# Side-chain replacements in a minibinder against HldE

The target is the bacterial protein HldE, or possibly one domain of it.

Target sequence: MIEQRKKIIVYTVGVWDMFHIGHLKLLKAAKALGDLLIVGVNTDALVKEYKGHYPLLCWEDRAAVVEACRFVDMVIPAVSLEKDKLLEEIDADILVHGNDKKILGHDYMIRNNRRVVYLPYTEGRSSSTLRKTLKRYYEEQIRMESGRA

Starting minibinder sequence: MDAREELKEEMRARLRTVYAKFGPWAHNKSINVALRLMLRYIGYKLGGISKEEADEMLEEVDKEFQ

All structures and binding outcomes described here are computed predictions, and none has been tested by experiment.

## The second helix and the loop before it

In round 1, the Lys29Arg + Lys63Ala variant is thought to be about as able to bind as the starting design, which remains the best design so far. In the binder's second helix, Lys29 has no stable partner, whereas arginine hydrogen-bonds to the backbone of target Glu88 and Glu89. Position 63, in the third helix, makes no lasting contact in either form. The added bonding brings no evident gain.

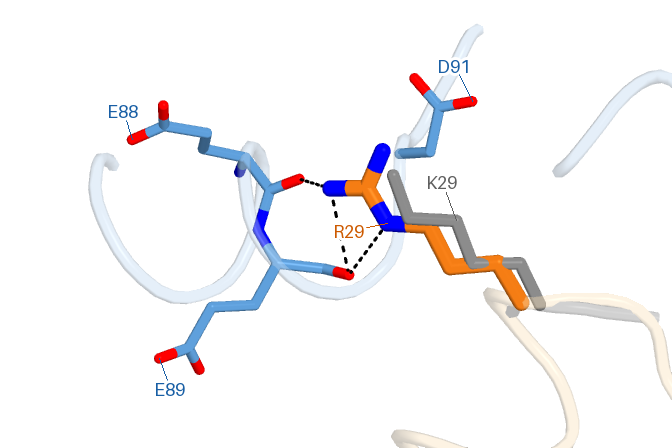
Lys29Arg near target Glu88, Glu89 and Asp91, with the old side chain gray, the new one orange and the target's residues blue. Dashes in these pictures mark polar contacts in a single prediction; the text counts only contacts that most of the models share.

Given Ala34Lys + Tyr41Gln, the round 2 variant is expected to bind far less well than the best design so far, and is set aside. Binder Ala34 ordinarily sits against target Ile38 and Met74, while Tyr41 covers target Thr43, Trp59 and Pro77. The variant cannot be placed reliably on the target. Burying a charge and removing an aromatic ring are both plausible causes.

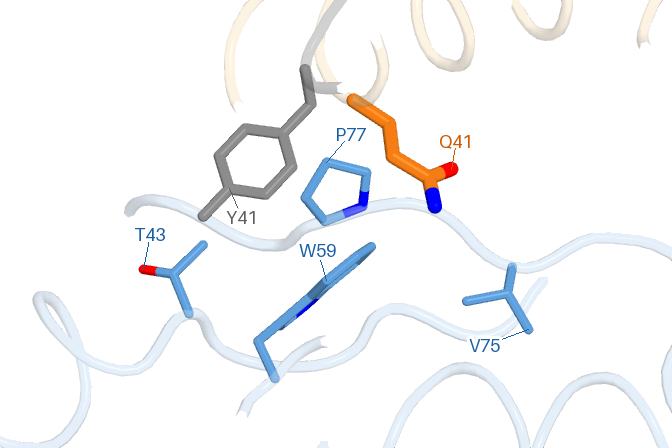
Tyr41Gln with target Thr43, Trp59, Val75 and Pro77.

With Ile31Val + Ala34Ile in round 3, predicted binding appears greatly diminished, and neither replacement is kept. Binder Ile31 rests on target Leu36, but the shorter valine only grazes Leu36 and Met74. Ile34 retains the alanine's partners and adds target Ile90, yet binder Ser30 loses target Ile9 and binder Val33 loses Ile90. A branched side chain at 34 may hold the helix away from the surface, although the shortening at 31 could also contribute.

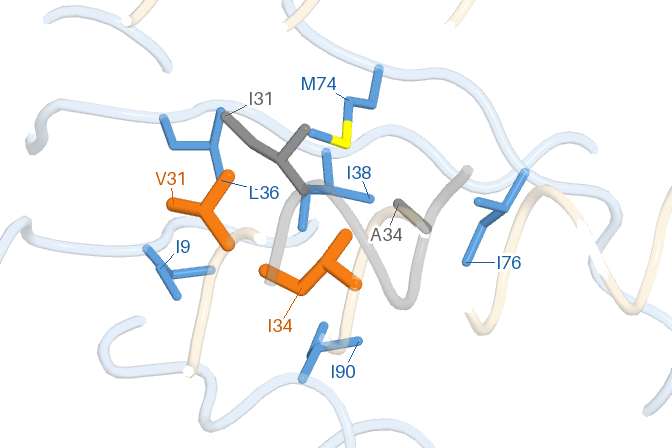
Ala34Ile and Ile31Val among target Ile9, Leu36, Ile38, Met74, Ile76 and Ile90.

Relative to the best design so far, Trp25Glu + Val33Ala raises predicted affinity in round 4, and both replacements are carried forward. In the binder's loop, Trp25 lies against target Lys7, and glutamate instead forms a salt bridge with it. Ala33 gives up the valine's contact with target Glu89 but keeps Ile90. Charge pairing and a closer-fitting helix are both reasonable explanations, and this round cannot separate them.

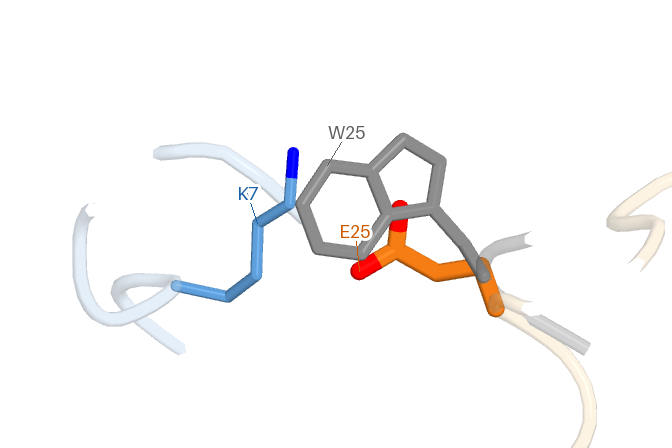
Trp25Glu beside target Lys7.

## Polar and nonpolar contacts of the first two helices

Where Arg14Glu + Ser30Asn is made, in round 5, modelled affinity falls steeply, and the pair is discarded. Arg14, in the binder's first helix, normally forms a salt bridge with target Glu67, which a glutamate would be expected to repel. Binder Ser30 fits against target Ile9 and hydrogen-bonds to the backbone of Ile90, where asparagine may be too large. No dependable bound arrangement emerges to distinguish these effects.

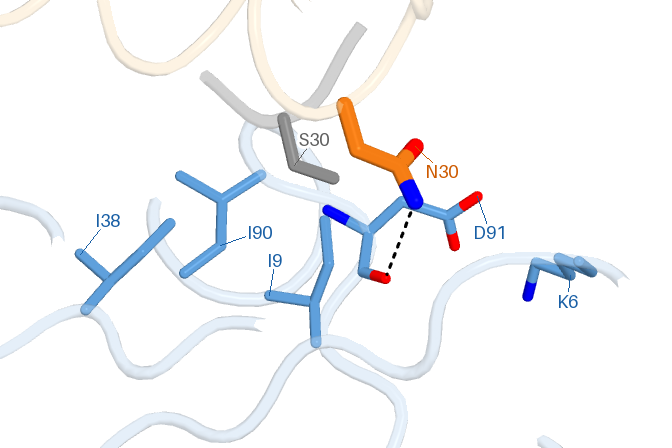
Ser30Asn with target Lys6, Ile9, Ile38, Ile90 and Asp91.

The Leu37Gln + Leu39Met variant of round 6 is thought to be better able to bind, and it becomes the best design so far. Binder Gln37 preserves the leucine's contact with target Ile76, reaches Leu86 and hydrogen-bonds to Glu89. Glutamine seems suited to this mixed surface, offering a short hydrocarbon stretch and a polar tip. Binder position 39 has no steady partner before or after, so Gln37 is the likelier contributor, though it is not tested alone. Binder Val18 meanwhile loosens from target Met74.

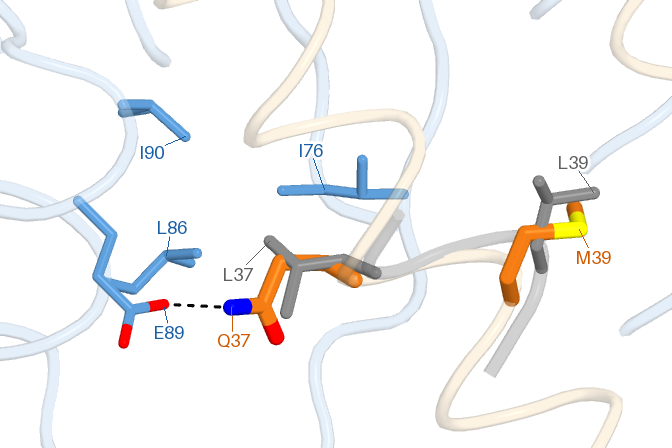
Leu37Gln and Leu39Met, shown with target Ile76, Leu86, Glu89 and Ile90.

Given Ser30Tyr alone, round 7 is expected to fall far short of the best design so far in binding, so serine stays. The tyrosine touches target Lys7, Ile9 and Ile90, but the hydrogen bond to the Ile90 backbone disappears, and binder Ile31 parts from target Leu36. The site probably needs a small hydrogen-bonding group, with a large ring displacing its neighbours.

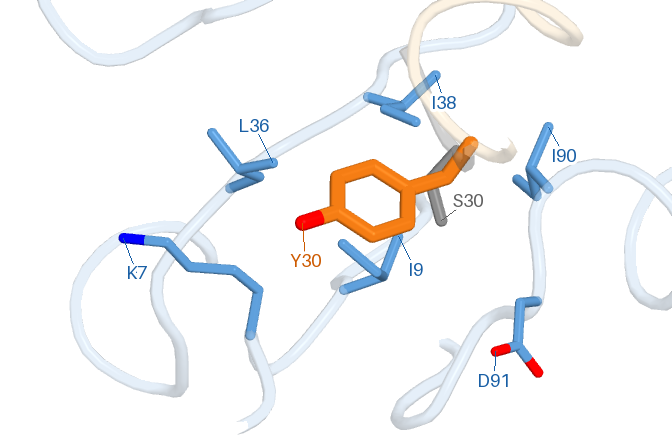
Ser30Tyr among target Lys7, Ile9, Leu36, Ile38, Ile90 and Asp91.

In the presence of Val18Phe + Lys45Tyr, computed binding appears diminished in round 8, and the pair is not retained. Binder Phe18 meets target Met74 more fully than valine does, while Tyr45 trades the lysine's salt bridge with target Glu60 for contact with Val79. Binder Ile31 gains target Ile38, but the bridge from binder Arg14 to target Glu67 breaks, and binder Gln37 and Met38 lose target Ile76 and Val75, respectively. The new nonpolar contacts apparently fail to repay these losses.

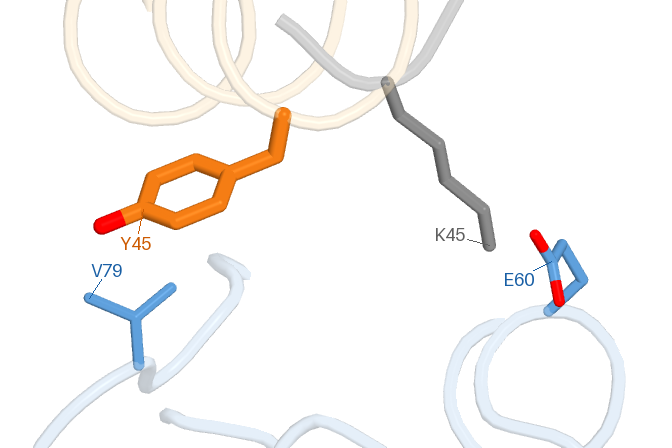
Lys45Tyr with target Glu60 and Val79.

## The first helix and the face of the second

Against the best design so far, Thr17Val keeps predicted affinity near baseline in round 9 and is not adopted. Neither side chain at this position in the binder's first helix engages the target steadily, which is consistent with the exchange of a hydroxyl for a methyl group mattering little.

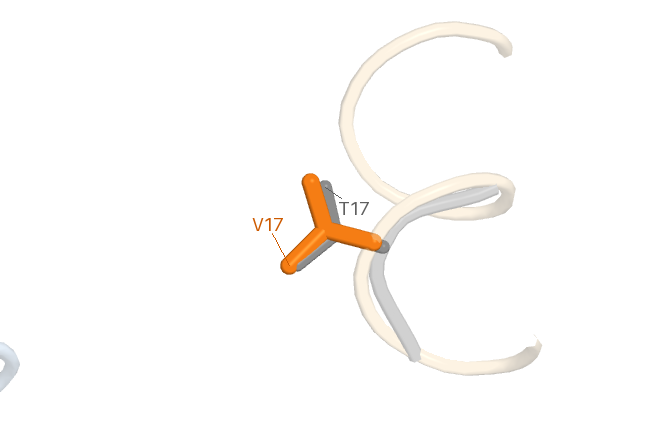
Thr17Val, with no target residue close enough to be drawn.

Where Arg14Lys + Ile31Lys is made, in round 10, predicted affinity drops sharply, and the variant is rejected. Binder Lys14 still pairs with target Glu67, but Lys31 abandons the isoleucine's contacts with target Leu36 and Met74. The binder shifts: its Phe22 leaves target Asp73 and Met74, its Lys21 loses the Val72 backbone bond while gaining a salt bridge to Asp73, and its Tyr44 meets target Thr43 and Trp59. Since the bridge at 14 survives, a charge on the nonpolar patch at 31 is the more likely cause.

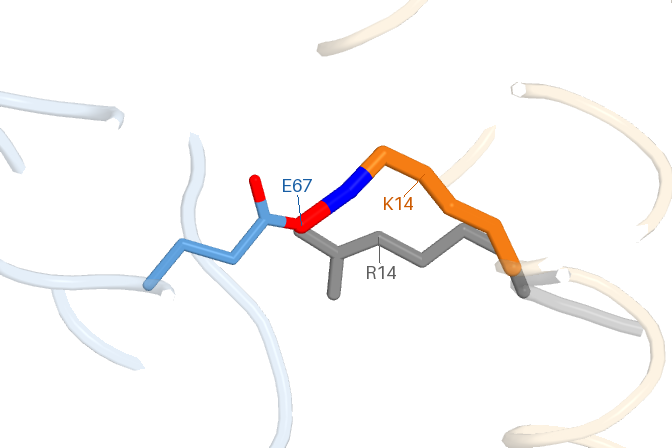
Arg14Lys beside target Glu67, with the old binder laid onto the new pose.

The Ala33Tyr + Tyr41Leu variant of round 11 is thought to be much less able to bind and goes no further. Binder Tyr33 adds target Ile76 and Glu89 to the alanine's contact with Ile90, while Leu41 keeps target Trp59 and Pro77 but loses Thr43. Nearby, binder Gln37 exchanges target Leu86 and its Glu89 hydrogen bond for Pro77, and binder Ala34 moves from target Ile38 to Ile76. Bulk at 33 may crowd these neighbours, and leucine may cover less surface than the ring it replaces.

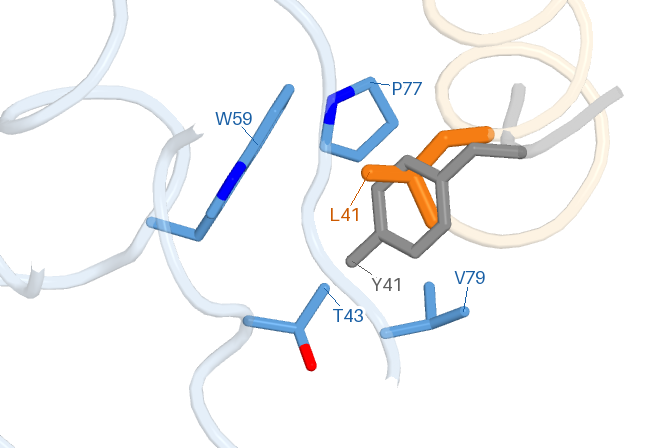
Tyr41Leu with target Thr43, Trp59, Pro77 and Val79.

## The loop and its adjoining helix ends

Given Asn28Tyr, the round 12 variant is expected to surpass the best design so far in binding, and it takes that place. Asn28, in the binder's loop, only brushes target Lys7, Ile9 and Leu36. Tyrosine lies against Lys7 and Leu36 and hydrogen-bonds to the Lys7 backbone. Binder Glu25 also settles against Lys7 and binder Val18 regains target Met74, although binder Met38 loses target Pro77. This single replacement suggests that the ring fills available space while its polar group anchors the loop.

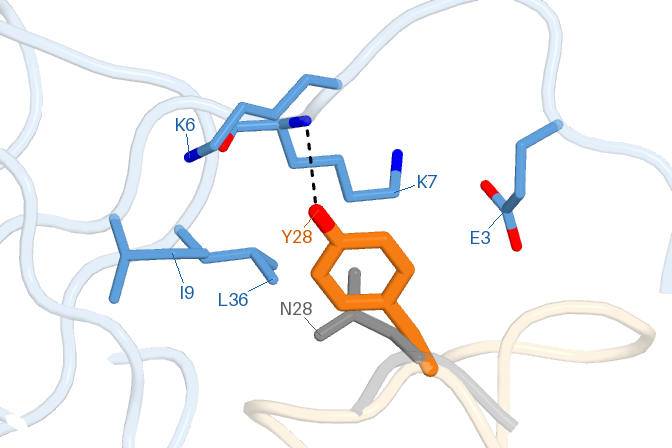
Asn28Tyr with target Glu3, Lys6, Lys7, Ile9 and Leu36.

With Lys29Arg + Glu52Ala in round 13, predicted binding appears essentially unaffected, and the best design so far stands. Binder Lys29 now touches target Asp91, and arginine keeps that contact while adding a hydrogen bond to the Glu88 backbone. Position 52, in the binder's third helix, has no stable partner either way. As in round 1, extra bonding from Arg29 yields no clear benefit.

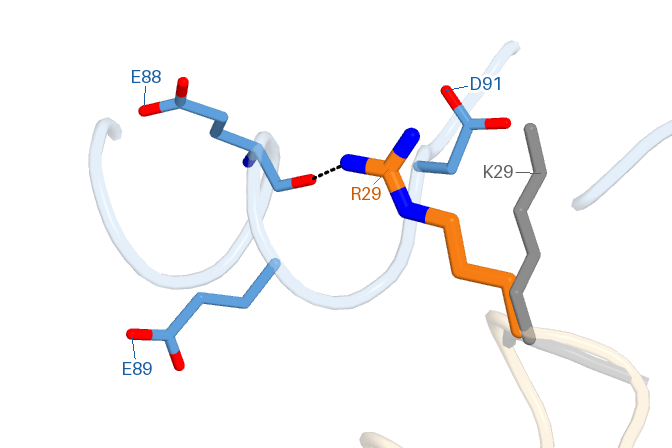
Lys29Arg beside target Glu88, Glu89 and Asp91.

Compared with the best design so far, Glu25Asp + Ser30Gln greatly lowers predicted affinity in round 14 and is dropped. Binder Asp25 maintains the contact and salt bridge with target Lys7 and adds a hydrogen bond to Gln4. Binder Gln30 touches target Ile9, Ile90 and Asp91, but bonds to Asp91 in place of the Ile90 backbone. The contacts alone do not explain so large a decline, though the loss of the serine's backbone bond echoes round 7.

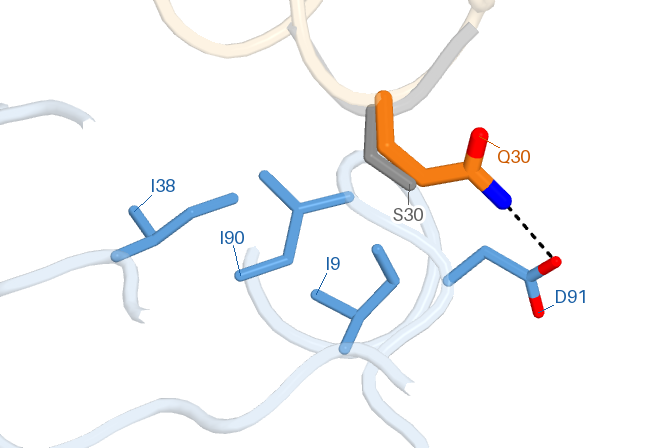
Ser30Gln with target Ile9, Ile38, Ile90 and Asp91.

Where Ser30Glu + Leu35Lys is made, in round 15, computed affinity falls heavily, and both replacements are left behind. Binder Leu35 has only slight contact with target Met74, whereas Ser30 holds Ile9 and the Ile90 backbone. The variant has no credible placement. Glutamate would bring bulk and negative charge to an apparently tight site near target Asp91, but an effect of Lys35 cannot be excluded.

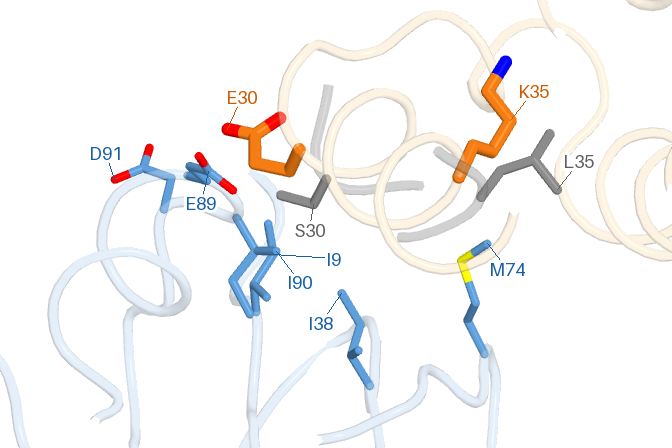
Ser30Glu and Leu35Lys with target Ile9, Ile38, Met74, Glu89, Ile90 and Asp91.

The Lys21Leu + Pro24Lys variant of round 16 is thought to be far less able to bind and is not pursued. Binder Lys21 lies against target Asp73 and hydrogen-bonds to the backbone of Val72 and Asp73, which a leucine side chain cannot do. Binder Pro24 has no steady target contact but may shape the loop. Either loss could explain why the variant's position on the target is uncertain.

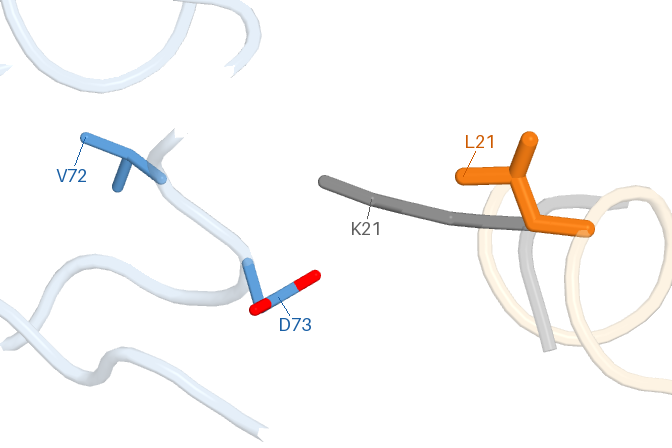
Lys21Leu near target Val72 and Asp73, with the variant laid onto the earlier design's pose.

Given Glu25Gly + Ala33Arg, the round 17 variant is expected to bind much more weakly than the best design so far, and it is not kept. No trustworthy complex is obtained. Glycine at binder position 25 removes the side chain that pairs with target Lys7 and may loosen the loop. Arginine at 33 puts a long, charged group where alanine fits against target Ile90, so either could be responsible.

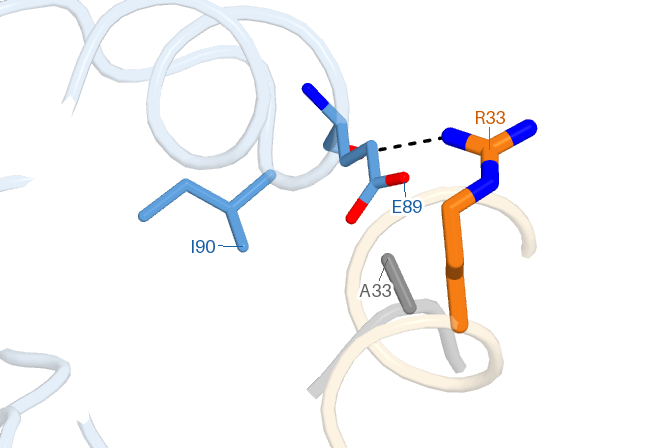
Ala33Arg beside target Glu89 and Ile90.

## What the HldE surface favors

The best design overall is that of round 12, carrying Trp25Glu + Asn28Tyr + Val33Ala + Leu37Gln + Leu39Met. It is predicted to bind far better than the starting design, and its interface is modelled with confidence.

Final sequence: MDAREELKEEMRARLRTVYAKFGPEAHYKSINAALRQMMRYIGYKLGGISKEEADEMLEEVDKEFQ

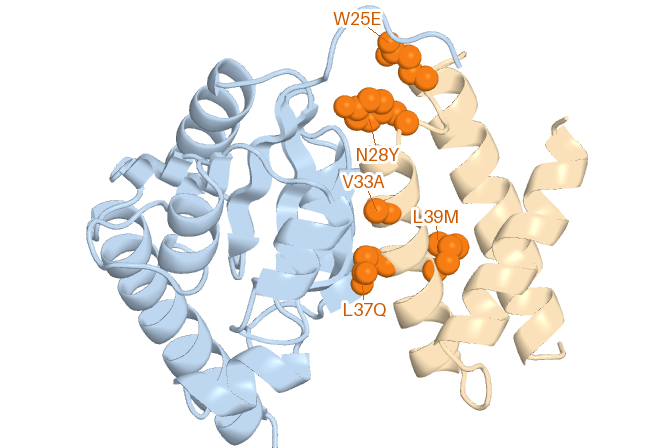
The whole final complex, with the target pale blue, the binder pale orange and the side chains that differ from the start as orange spheres.

The predictions favor a second helix that lies close to the target's nonpolar surface. Small binder residues suit the tightest part: Ser30 at target Ile9 and the Ile90 backbone, Ala33 at Ile90, and Ala34 at Ile38 and Met74. Larger nonpolar or aromatic residues surround them, with binder Ile31 on target Leu36 and Met74, Met38 on Trp59 and Val75, and Tyr41 across Thr43, Trp59, Pro77 and Val79. Binder Val18 and Phe22 also cover target Met74.

Around this core, the predictions favor matched polar groups. In the binder's loop, Tyr28 and the acidic Glu25 both engage target Lys7. Binder Gln37 spans target Ile76, Leu86 and Glu89, binder Lys21 bonds to the target backbone at Val72 and Asp73, and the basic Arg14 and Lys45 pair with target Glu67 and Glu60.

The changes to avoid are enlarging binder positions 30, 33 or 34, shortening or charging 31, removing the ring at 41, and giving up those polar anchors. Only the cautions at position 30 and the benefit of Tyr28 have support from single replacements, and the rest are inferred from pairs. Throughout, added contacts are a poor guide to predicted affinity when they come at the expense of the neighbouring fit.